# Substitutions at a nanobody interface with a ring hydroxylase domain-containing protein

The target was a homotrimeric ring hydroxylase catalytic domain-containing protein from Pseudomonadota.

Target sequence, possibly a single domain: MGNKIGWDHKSKWTIGNAEWKSTVRNVFRNPDRITRDGSRFVYEKTLPRTVGRTPEGEALTKVRVVVESNGDLVTAFPQSVFRDVKTTDLIL

Starting nanobody, numbered sequentially along the chain: QVQLQESGGGLVQPGGSLRLSCAASGSISSFIFPGWYRQPPGKQREWVATILTPRIVVYADSVKGRFAISRDNAKNTVYLQMNDLKPEDTAVYYCNARSIFDRSWGQGTQVTVSS

Structure prediction before any mutation:
Amino acid sequence: MGNKIGWDHKSKWTIGNAEWKSTVRNVFRNPDRITRDGSRFVYEKTLPRTVGRTPEGEALTKVRVVVESNGDLVTAFPQSVFRDVKTTDLIL
Amino acid sequence: QVQLQESGGGLVQPGGSLRLSCAASGSISSFIFPGWYRQPPGKQREWVATILTPRIVVYADSVKGRFAISRDNAKNTVYLQMNDLKPEDTAVYYCNARSIFDRSWGQGTQVTVSS
């Protein structure tokens, strides 16, 4: 299971609050991936710049945003890899 | 700022149909997850339906198969088609637009289902 699953080890954003909000909006409007997670939906996008770092200092360019089925934001964080999902959970 | 105007409510008999509209004005570009909520008499506002993407529409269990949410981007309008209406559908219906971090609500439109 590896160090490629990062949700137990939260990465840190390296961008300011206004840029963070703009980034999350961009992920929703132009996602690279949308996957299902039970009743929730997960939007993911690779960005052309560093937006976060791991505790080890690795630069992160991917963002994962989780919403409830009604669209309410659950969480948003930078990540090293997209979710590993079954084909049946892949929407985009 | 996005401003929302609901319309299309009214008095209808059980089994009837209504189509609600939610017209957006102002800056529509922040209109990400349009949705509908309702507030029945004496109860809290409850979620009805949301468009997450053109291909992902989600409904509350109580309205599945009877209600349909849709969007007309050319008119900046979101619709809620309500069929087979029941007395328990009586409520003030609110549309909602969000920019993830800010929510905009309309004034609401009353739907009354009564014989």

All structures and binding outcomes were predictions drawn from modelled interfaces, and none was measured.

1. The first trial substituted S to D at position 30 and I to Y at 32 in CDR1, and V to A at 58 in CDR2. S30 had grazed target R29, while I32 and V58 lay against target F28 and F41, respectively. Predicted affinity increased, and this became the working design. Y32 covered target F28 and R29, A58 met target S69, and D30 had no stable partner. Binder D102 also paired with target R25. The broader aromatic surface may have helped, although no substitution was isolated.

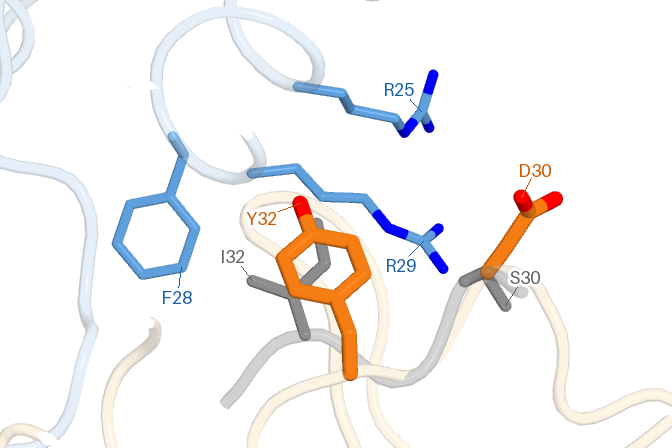
I to Y at 32 and S to D at 30 near target R25, F28 and R29, with old side chains gray, new ones orange and target residues blue. The close-ups each come from a single predicted structure, whose polar contacts are dashed; the text goes by what most predictions agree on, which may be fewer bonds.

2. Three CDR2 substitutions followed: T to A at position 53, P to H at 54 and I to V at 56. T53 had hydrogen-bonded to target F28 and Y43, P54 had brushed target I34, and I56 had contacted target I34, F41 and I91. Computed binding went down. H54 reached target R29, P31 and I34, but A53 lost the hydrogen bonds and V56 retained only target F41. Shortening both neighbours may have loosened this loop.

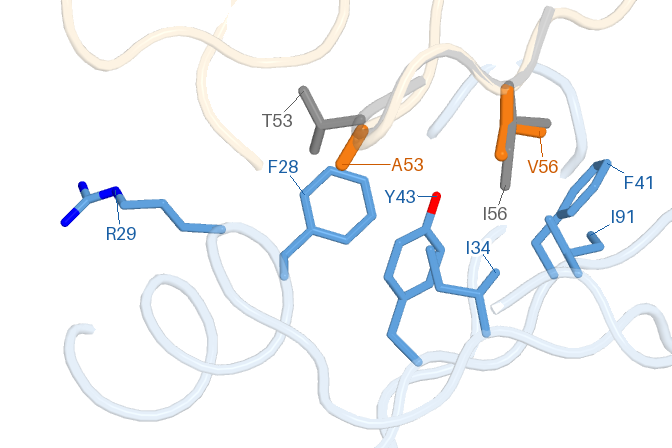
I to V at 56 and T to A at 53, with target F28, I34, F41, Y43 and I91.

3. This trial combined F to A at position 33 in CDR1 with I to V at 100 and F to D at 101 in CDR3. F33 had touched target F28 and G71, I100 target F28 and L73, and F101 target W20, K21, V24, R25 and L73. The variant was predicted to bind more weakly. V100 settled against target W20, K21 and V24, and D101 formed a salt bridge with target K21, but A33 scarcely reached the target. Removing both rings probably sacrificed too much packing.

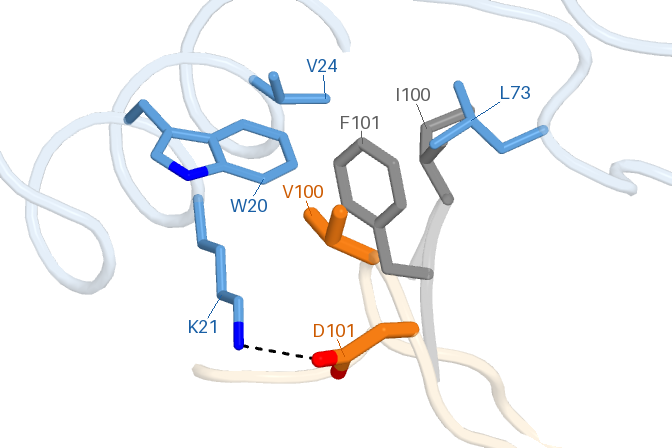
I to V at 100 and F to D at 101 near target W20, K21, V24 and L73, with the old binder superimposed on the new pose.

4. I to V at position 100 and F to D at 101 were next combined with P to H at 54. The old CDR3 residues had covered the target helix around V24, whereas P54 only skimmed target I34. Predicted affinity increased, and all three were carried forward. V100 and D101 found the same partners as in trial 3, and H54 rested on target P31, I34 and L92. The contrast with that trial suggested a benefit from retaining F33, adding H54, or both.

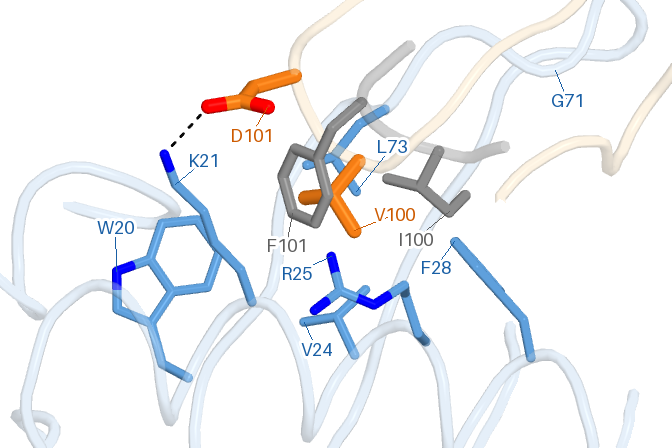
I to V at 100 and F to D at 101, with target W20, K21, V24, R25, F28 and L73.

5. The substitutions were F to A at position 33, I to V at 56 and S to D at 99. F33 had lain against target F28 and G71, I56 against target I34, F41 and I91, and S99 had no lasting contact. Computed binding went down. A33 lost target G71 and V56 lost target I34. A new salt bridge from D99 to target R25 apparently could not offset the reduced packing.

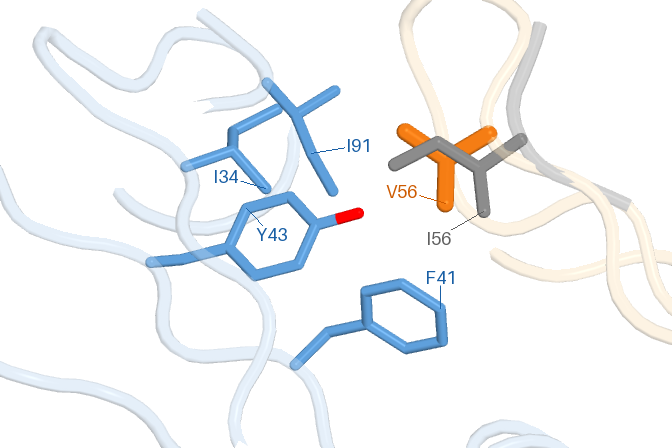
I to V at 56, with target I34, F41, Y43 and I91.

6. F to Y at position 33 accompanied V to I at 100. F33 had contacted target F28 and G71, and V100 target W20, K21 and V24. Predicted affinity decreased. Y33 added a hydrogen bond to the target G71 backbone, and I100 shifted to target V24, F28 and L73, but binder T53 lost packing and a backbone hydrogen bond with target Y43. The added bulk may have disturbed the fit nearby.

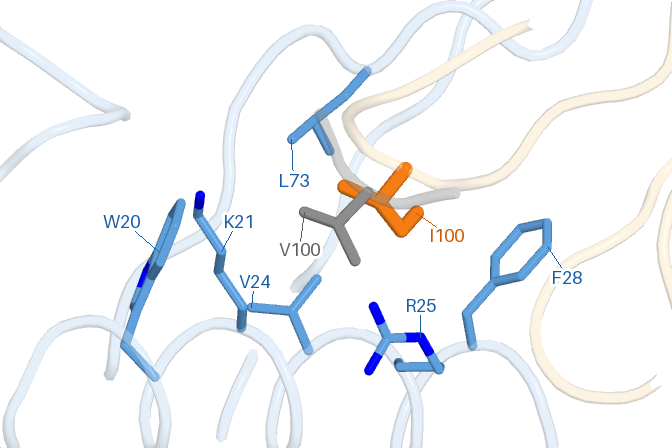
V to I at 100, with target W20, K21, V24, F28 and L73.

7. This trial introduced F to A at position 33, L to I at 52 and D to L at 101. These residues had respectively touched target F28 and G71, rested on target F41, and paired with target K21. The variant was predicted to bind far more weakly. I52 contacted target F41 and Y43, but A33 barely reached target G71, and L101 lay against target K21 without complementing its charge. Losing a ring and a salt bridge together was the likely cost.

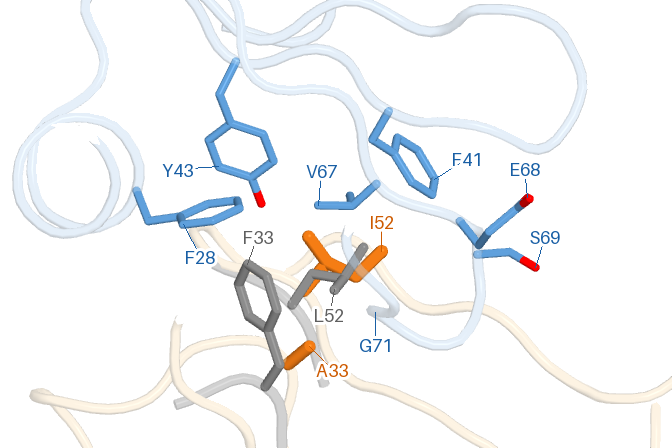
L to I at 52 and F to A at 33, with target F28, F41, Y43 and G71.

8. S to T at position 29 was combined with T to V at 53 and R to F at 98. S29 had hydrogen-bonded to target R29, and T53 to target Y43. R98 had engaged a target loop, bonding to the N70 backbone, lying on G71 and pairing with D72. Computed binding went down. V53 still touched target Y43, while T29 and F98 made only glancing contacts. All three positions lost polar interactions, any of which could have mattered.

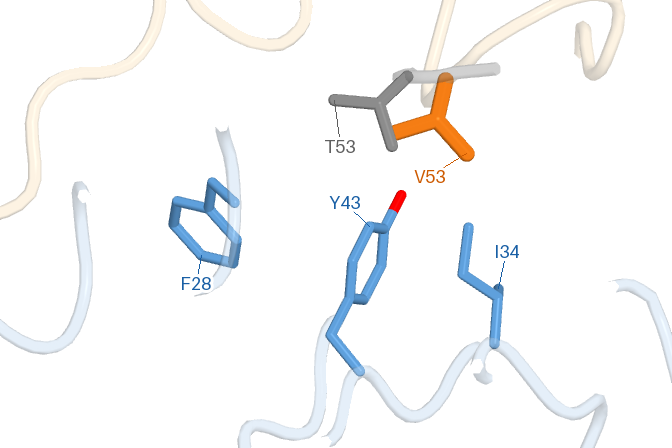
T to V at 53, with target F28, I34 and Y43.

9. The next variant carried F to G at position 33 and D to I at 101. F33 had met target F28 and G71, and D101 had paired with target K21. It was predicted to bind more weakly. G33 made no stable contact, and I101 leaned on target W20 and K21. As in trial 7, aliphatic packing seemed unable to repay the combined loss of ring and charge.

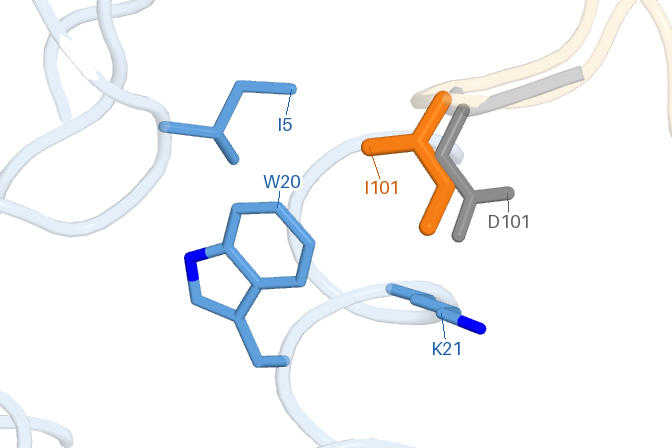
D to I at 101, with target I5, W20 and K21.

10. D to Q at position 30 and R to D at 98 were tried together. In the working design, D30 had paired with target R25, and R98 had held target N70, G71 and D72. Predicted affinity decreased sharply. Q30 only brushed target R29, and D98 paired with target R25 instead of the loop. Reversing the charge beside acidic target D72 was probably unfavorable, though the loss of the D30 salt bridge may have contributed.

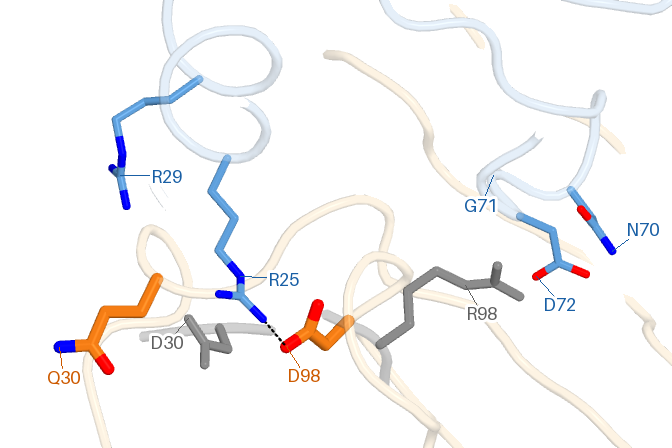
R to D at 98 and D to Q at 30, with target R25, R29, N70, G71 and D72.

11. This trial substituted P to M at position 34 in CDR1 and R to N at 55 in CDR2, neither of which had a stable target contact. Computed binding went up, and the variant became the working design. The new residues also lacked lasting contacts, so direct interactions did not explain the result. Elsewhere, binder D30 paired with target R29, Y32 reached target V67 and the G71 backbone, and F33 left target F28. Replacing proline may have let CDR1 settle differently, but its effect was not isolated.

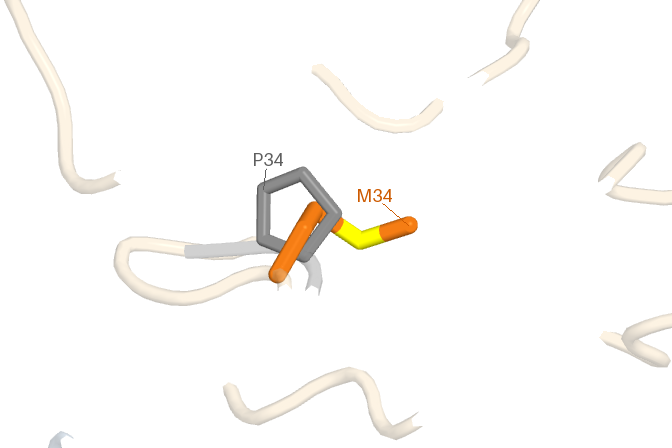
P to M at 34, with no target residue close enough to be drawn.

12. The substitutions were F to Y at position 33, R to H at 98 and V to L at 100. F33 had rested on target N70 and G71, R98 had bonded to their backbone and to target D72, and V100 had touched target K21, V24 and F28. Predicted affinity decreased. Y33 gained a hydrogen bond to target N70, but H98 held only target G71, and L100 lost target F28. The shorter, largely neutral histidine was probably a poor replacement for arginine, even though binder R103 now paired with target D72.

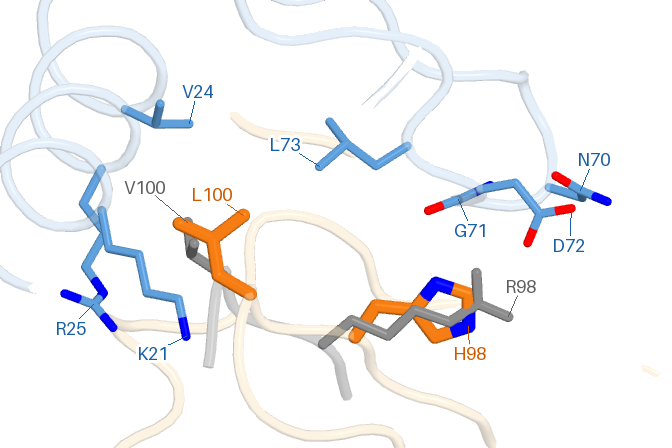
V to L at 100 and R to H at 98, with target K21, V24, N70, G71 and D72.

13. T to A at position 53 was combined with I to V at 56 and S to D at 99. T53 had hydrogen-bonded to target F28 and Y43, I56 had touched target I34, F41 and I91, and S99 had no partner. Computed binding was essentially unchanged, and the working design was retained. A53 contacted both aromatic residues and bonded to target Y43 through its backbone, V56 kept its predecessor's partners, and D99 paired with target R25. The smaller residues fitted more fully than in trial 2, perhaps explaining the tolerance.

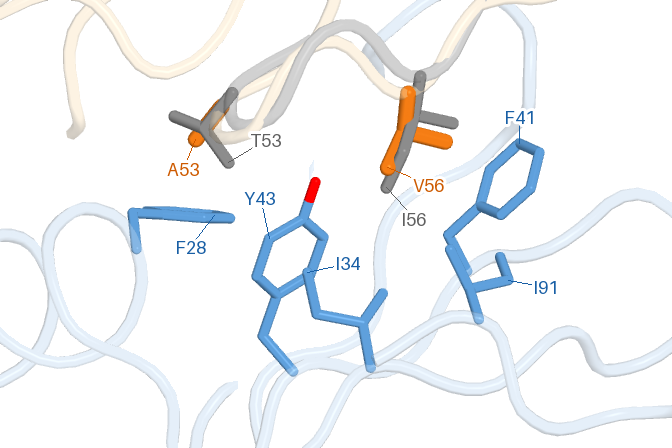
I to V at 56 and T to A at 53, with target F28, I34, F41, Y43 and I91.

14. I to V at position 56 was paired with V to L at 57. I56 had lain on target I34, F41 and I91, while V57 had no stable contact. Predicted affinity stayed about the same, and neither substitution was kept. V56 preserved those contacts and L57 merely grazed target F41, consistent with little change in buried surface.

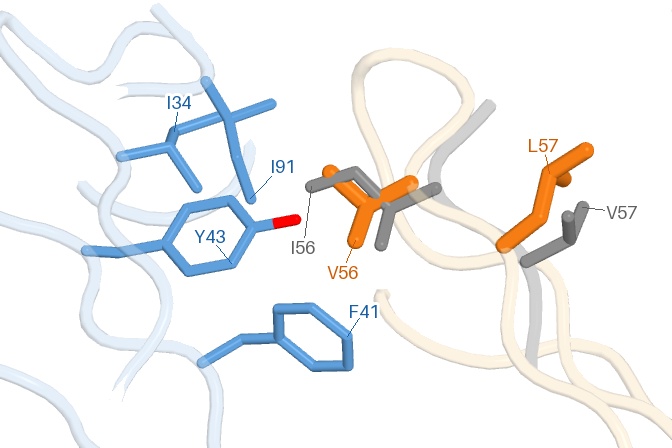
I to V at 56 and V to L at 57, with target I34, F41, Y43 and I91.

15. This variant carried D to E at position 30, L to V at 52 and A to Q at 58. The old residues had contacted target R29, F41 and S69, respectively. It was predicted to bind much more weakly. E30 and V52 kept the same partners, while Q58 left target S69 for F41 and a hydrogen bond to R36. These contacts did not explain so large a decline, although a shorter residue at 52 or a bulkier one at 58 may have fitted poorly.

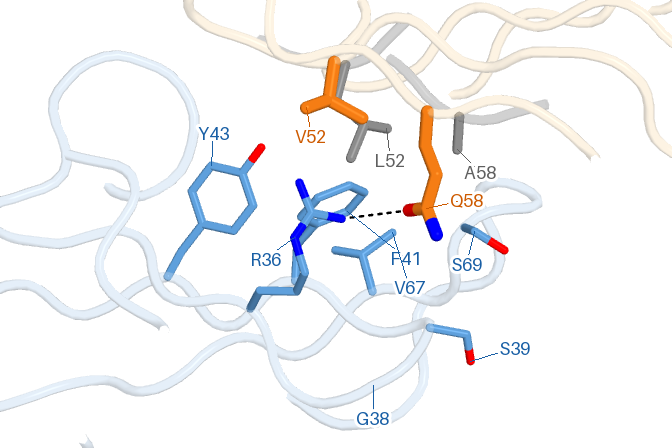
A to Q at 58 and L to V at 52, with target R36, F41, Y43 and S69.

16. T to A at position 53 accompanied R to S at 98. T53 had bonded to target F28 and Y43, and R98 to target N70, G71 and D72. Computed binding went down steeply. A53 made the same contacts as in trial 13, whereas S98 had no stable partner. Because A53 had been tolerated there, loss of the arginine was the probable cause.

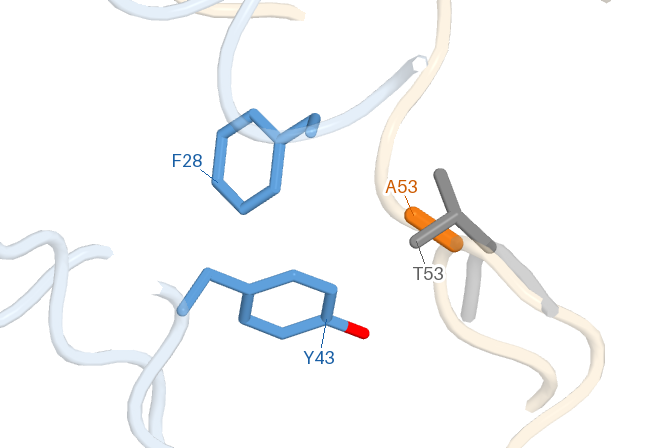
T to A at 53, with target F28 and Y43.

17. The substitutions were S to T at position 29, L to R at 52 and R to Y at 98. S29 had skimmed target R29, L52 had rested on target F41, and R98 had bonded to target N70, G71 and D72. A large decrease in predicted affinity followed. T29 made no lasting contact, and R52 reached target F41, Y43 and the S69 backbone. Y98 touched target G71 and D72 and bonded to the L73 backbone, but offered no salt bridge. Losing that charge pair while placing a charge against aromatic residues may have compounded the cost.

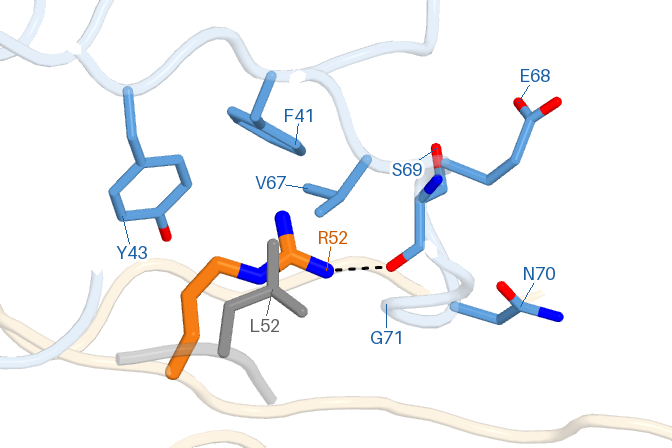
L to R at 52, with target F41, Y43, V67 and S69.

18. Y to F at position 32 was combined with V to I at 100. Y32 had contacted target F28 and V67 and bonded to the G71 backbone, while V100 had touched target K21, V24 and F28. Computed binding held roughly level, so the working design stood. F32 lay on target R25, F28 and R29, I100 met target K21, V24 and R25, and binder F33 took up target F28 and V67. This repacking appeared to compensate for the missing hydroxyl.

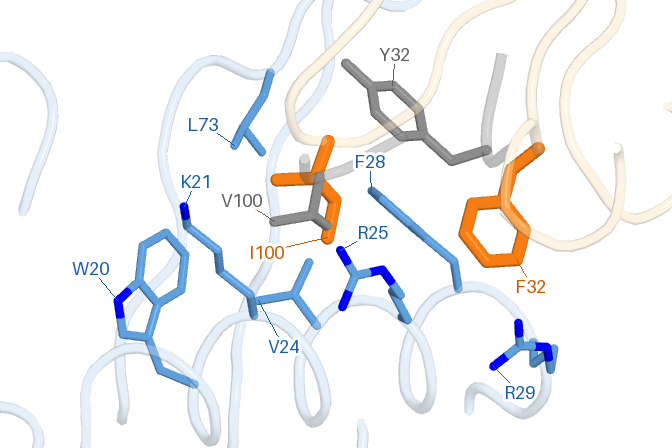
V to I at 100 and Y to F at 32, with target K21, V24, R25, F28 and R29.

The best design overall came from trial 11 and accumulated the substitutions of trials 1, 4 and 11. It was predicted to bind far more tightly than the starting nanobody, with a confidently modelled interface.

Final sequence: QVQLQESGGGLVQPGGSLRLSCAASGSISDFYFMGWYRQPPGKQREWVATILTHNIVAYADSVKGRFAISRDNAKNTVYLQMNDLKPEDTAVYYCNARSVDDRSWGQGTQVTVSS

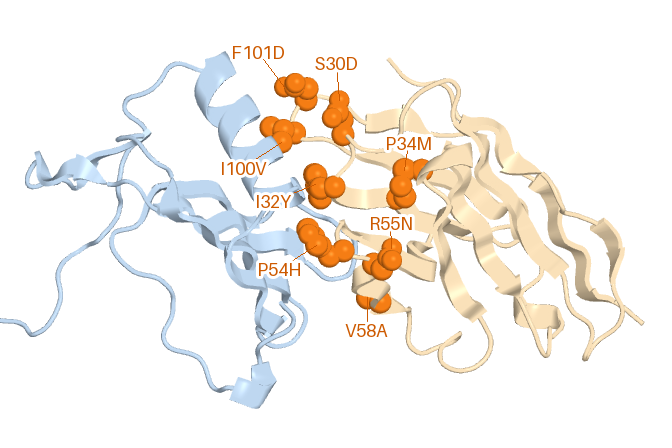
The final complex, with the target pale blue, the binder pale orange and side chains differing from the start as orange spheres.

The predictions favored a binder that gripped the target's N70–D72 loop while covering the neighbouring helix and strands. The clearest preference was for arginine at binder position 98, whose long, positive side chain could reach both the loop backbone and target D72. Phenylalanine was favored at 33, against the same loop. Every variant replacing either residue lost predicted affinity, although each also carried other substitutions. Binder framework residues Y37 and W47, with T50, supported this region at target S69 and N70.

Along the target helix, the predictions favored an aromatic residue at binder position 32 over target F28, and a compact hydrophobic residue at 100 against target V24. Acidic residues at 30 and 101 complemented the basic target residues K21, R25 and R29. In CDR2, the favored pattern was leucine at 52 against target F41, isoleucine or valine at 56 against target I34, F41 and I91, and a small residue at 58. Threonine or alanine at 53 suited target F28 and Y43, and histidine at 54 reached target P31 and I34. Methionine at 34 and asparagine at 55 were favored as a pair without direct contacts.

The changes to avoid, by these predictions, were removing the positive charge at 98, shrinking or hydroxylating the ring at 33 and, less certainly, replacing L52 or making 101 aliphatic. An added hydrogen bond or salt bridge did not reliably raise computed binding when established contacts were lost alongside it.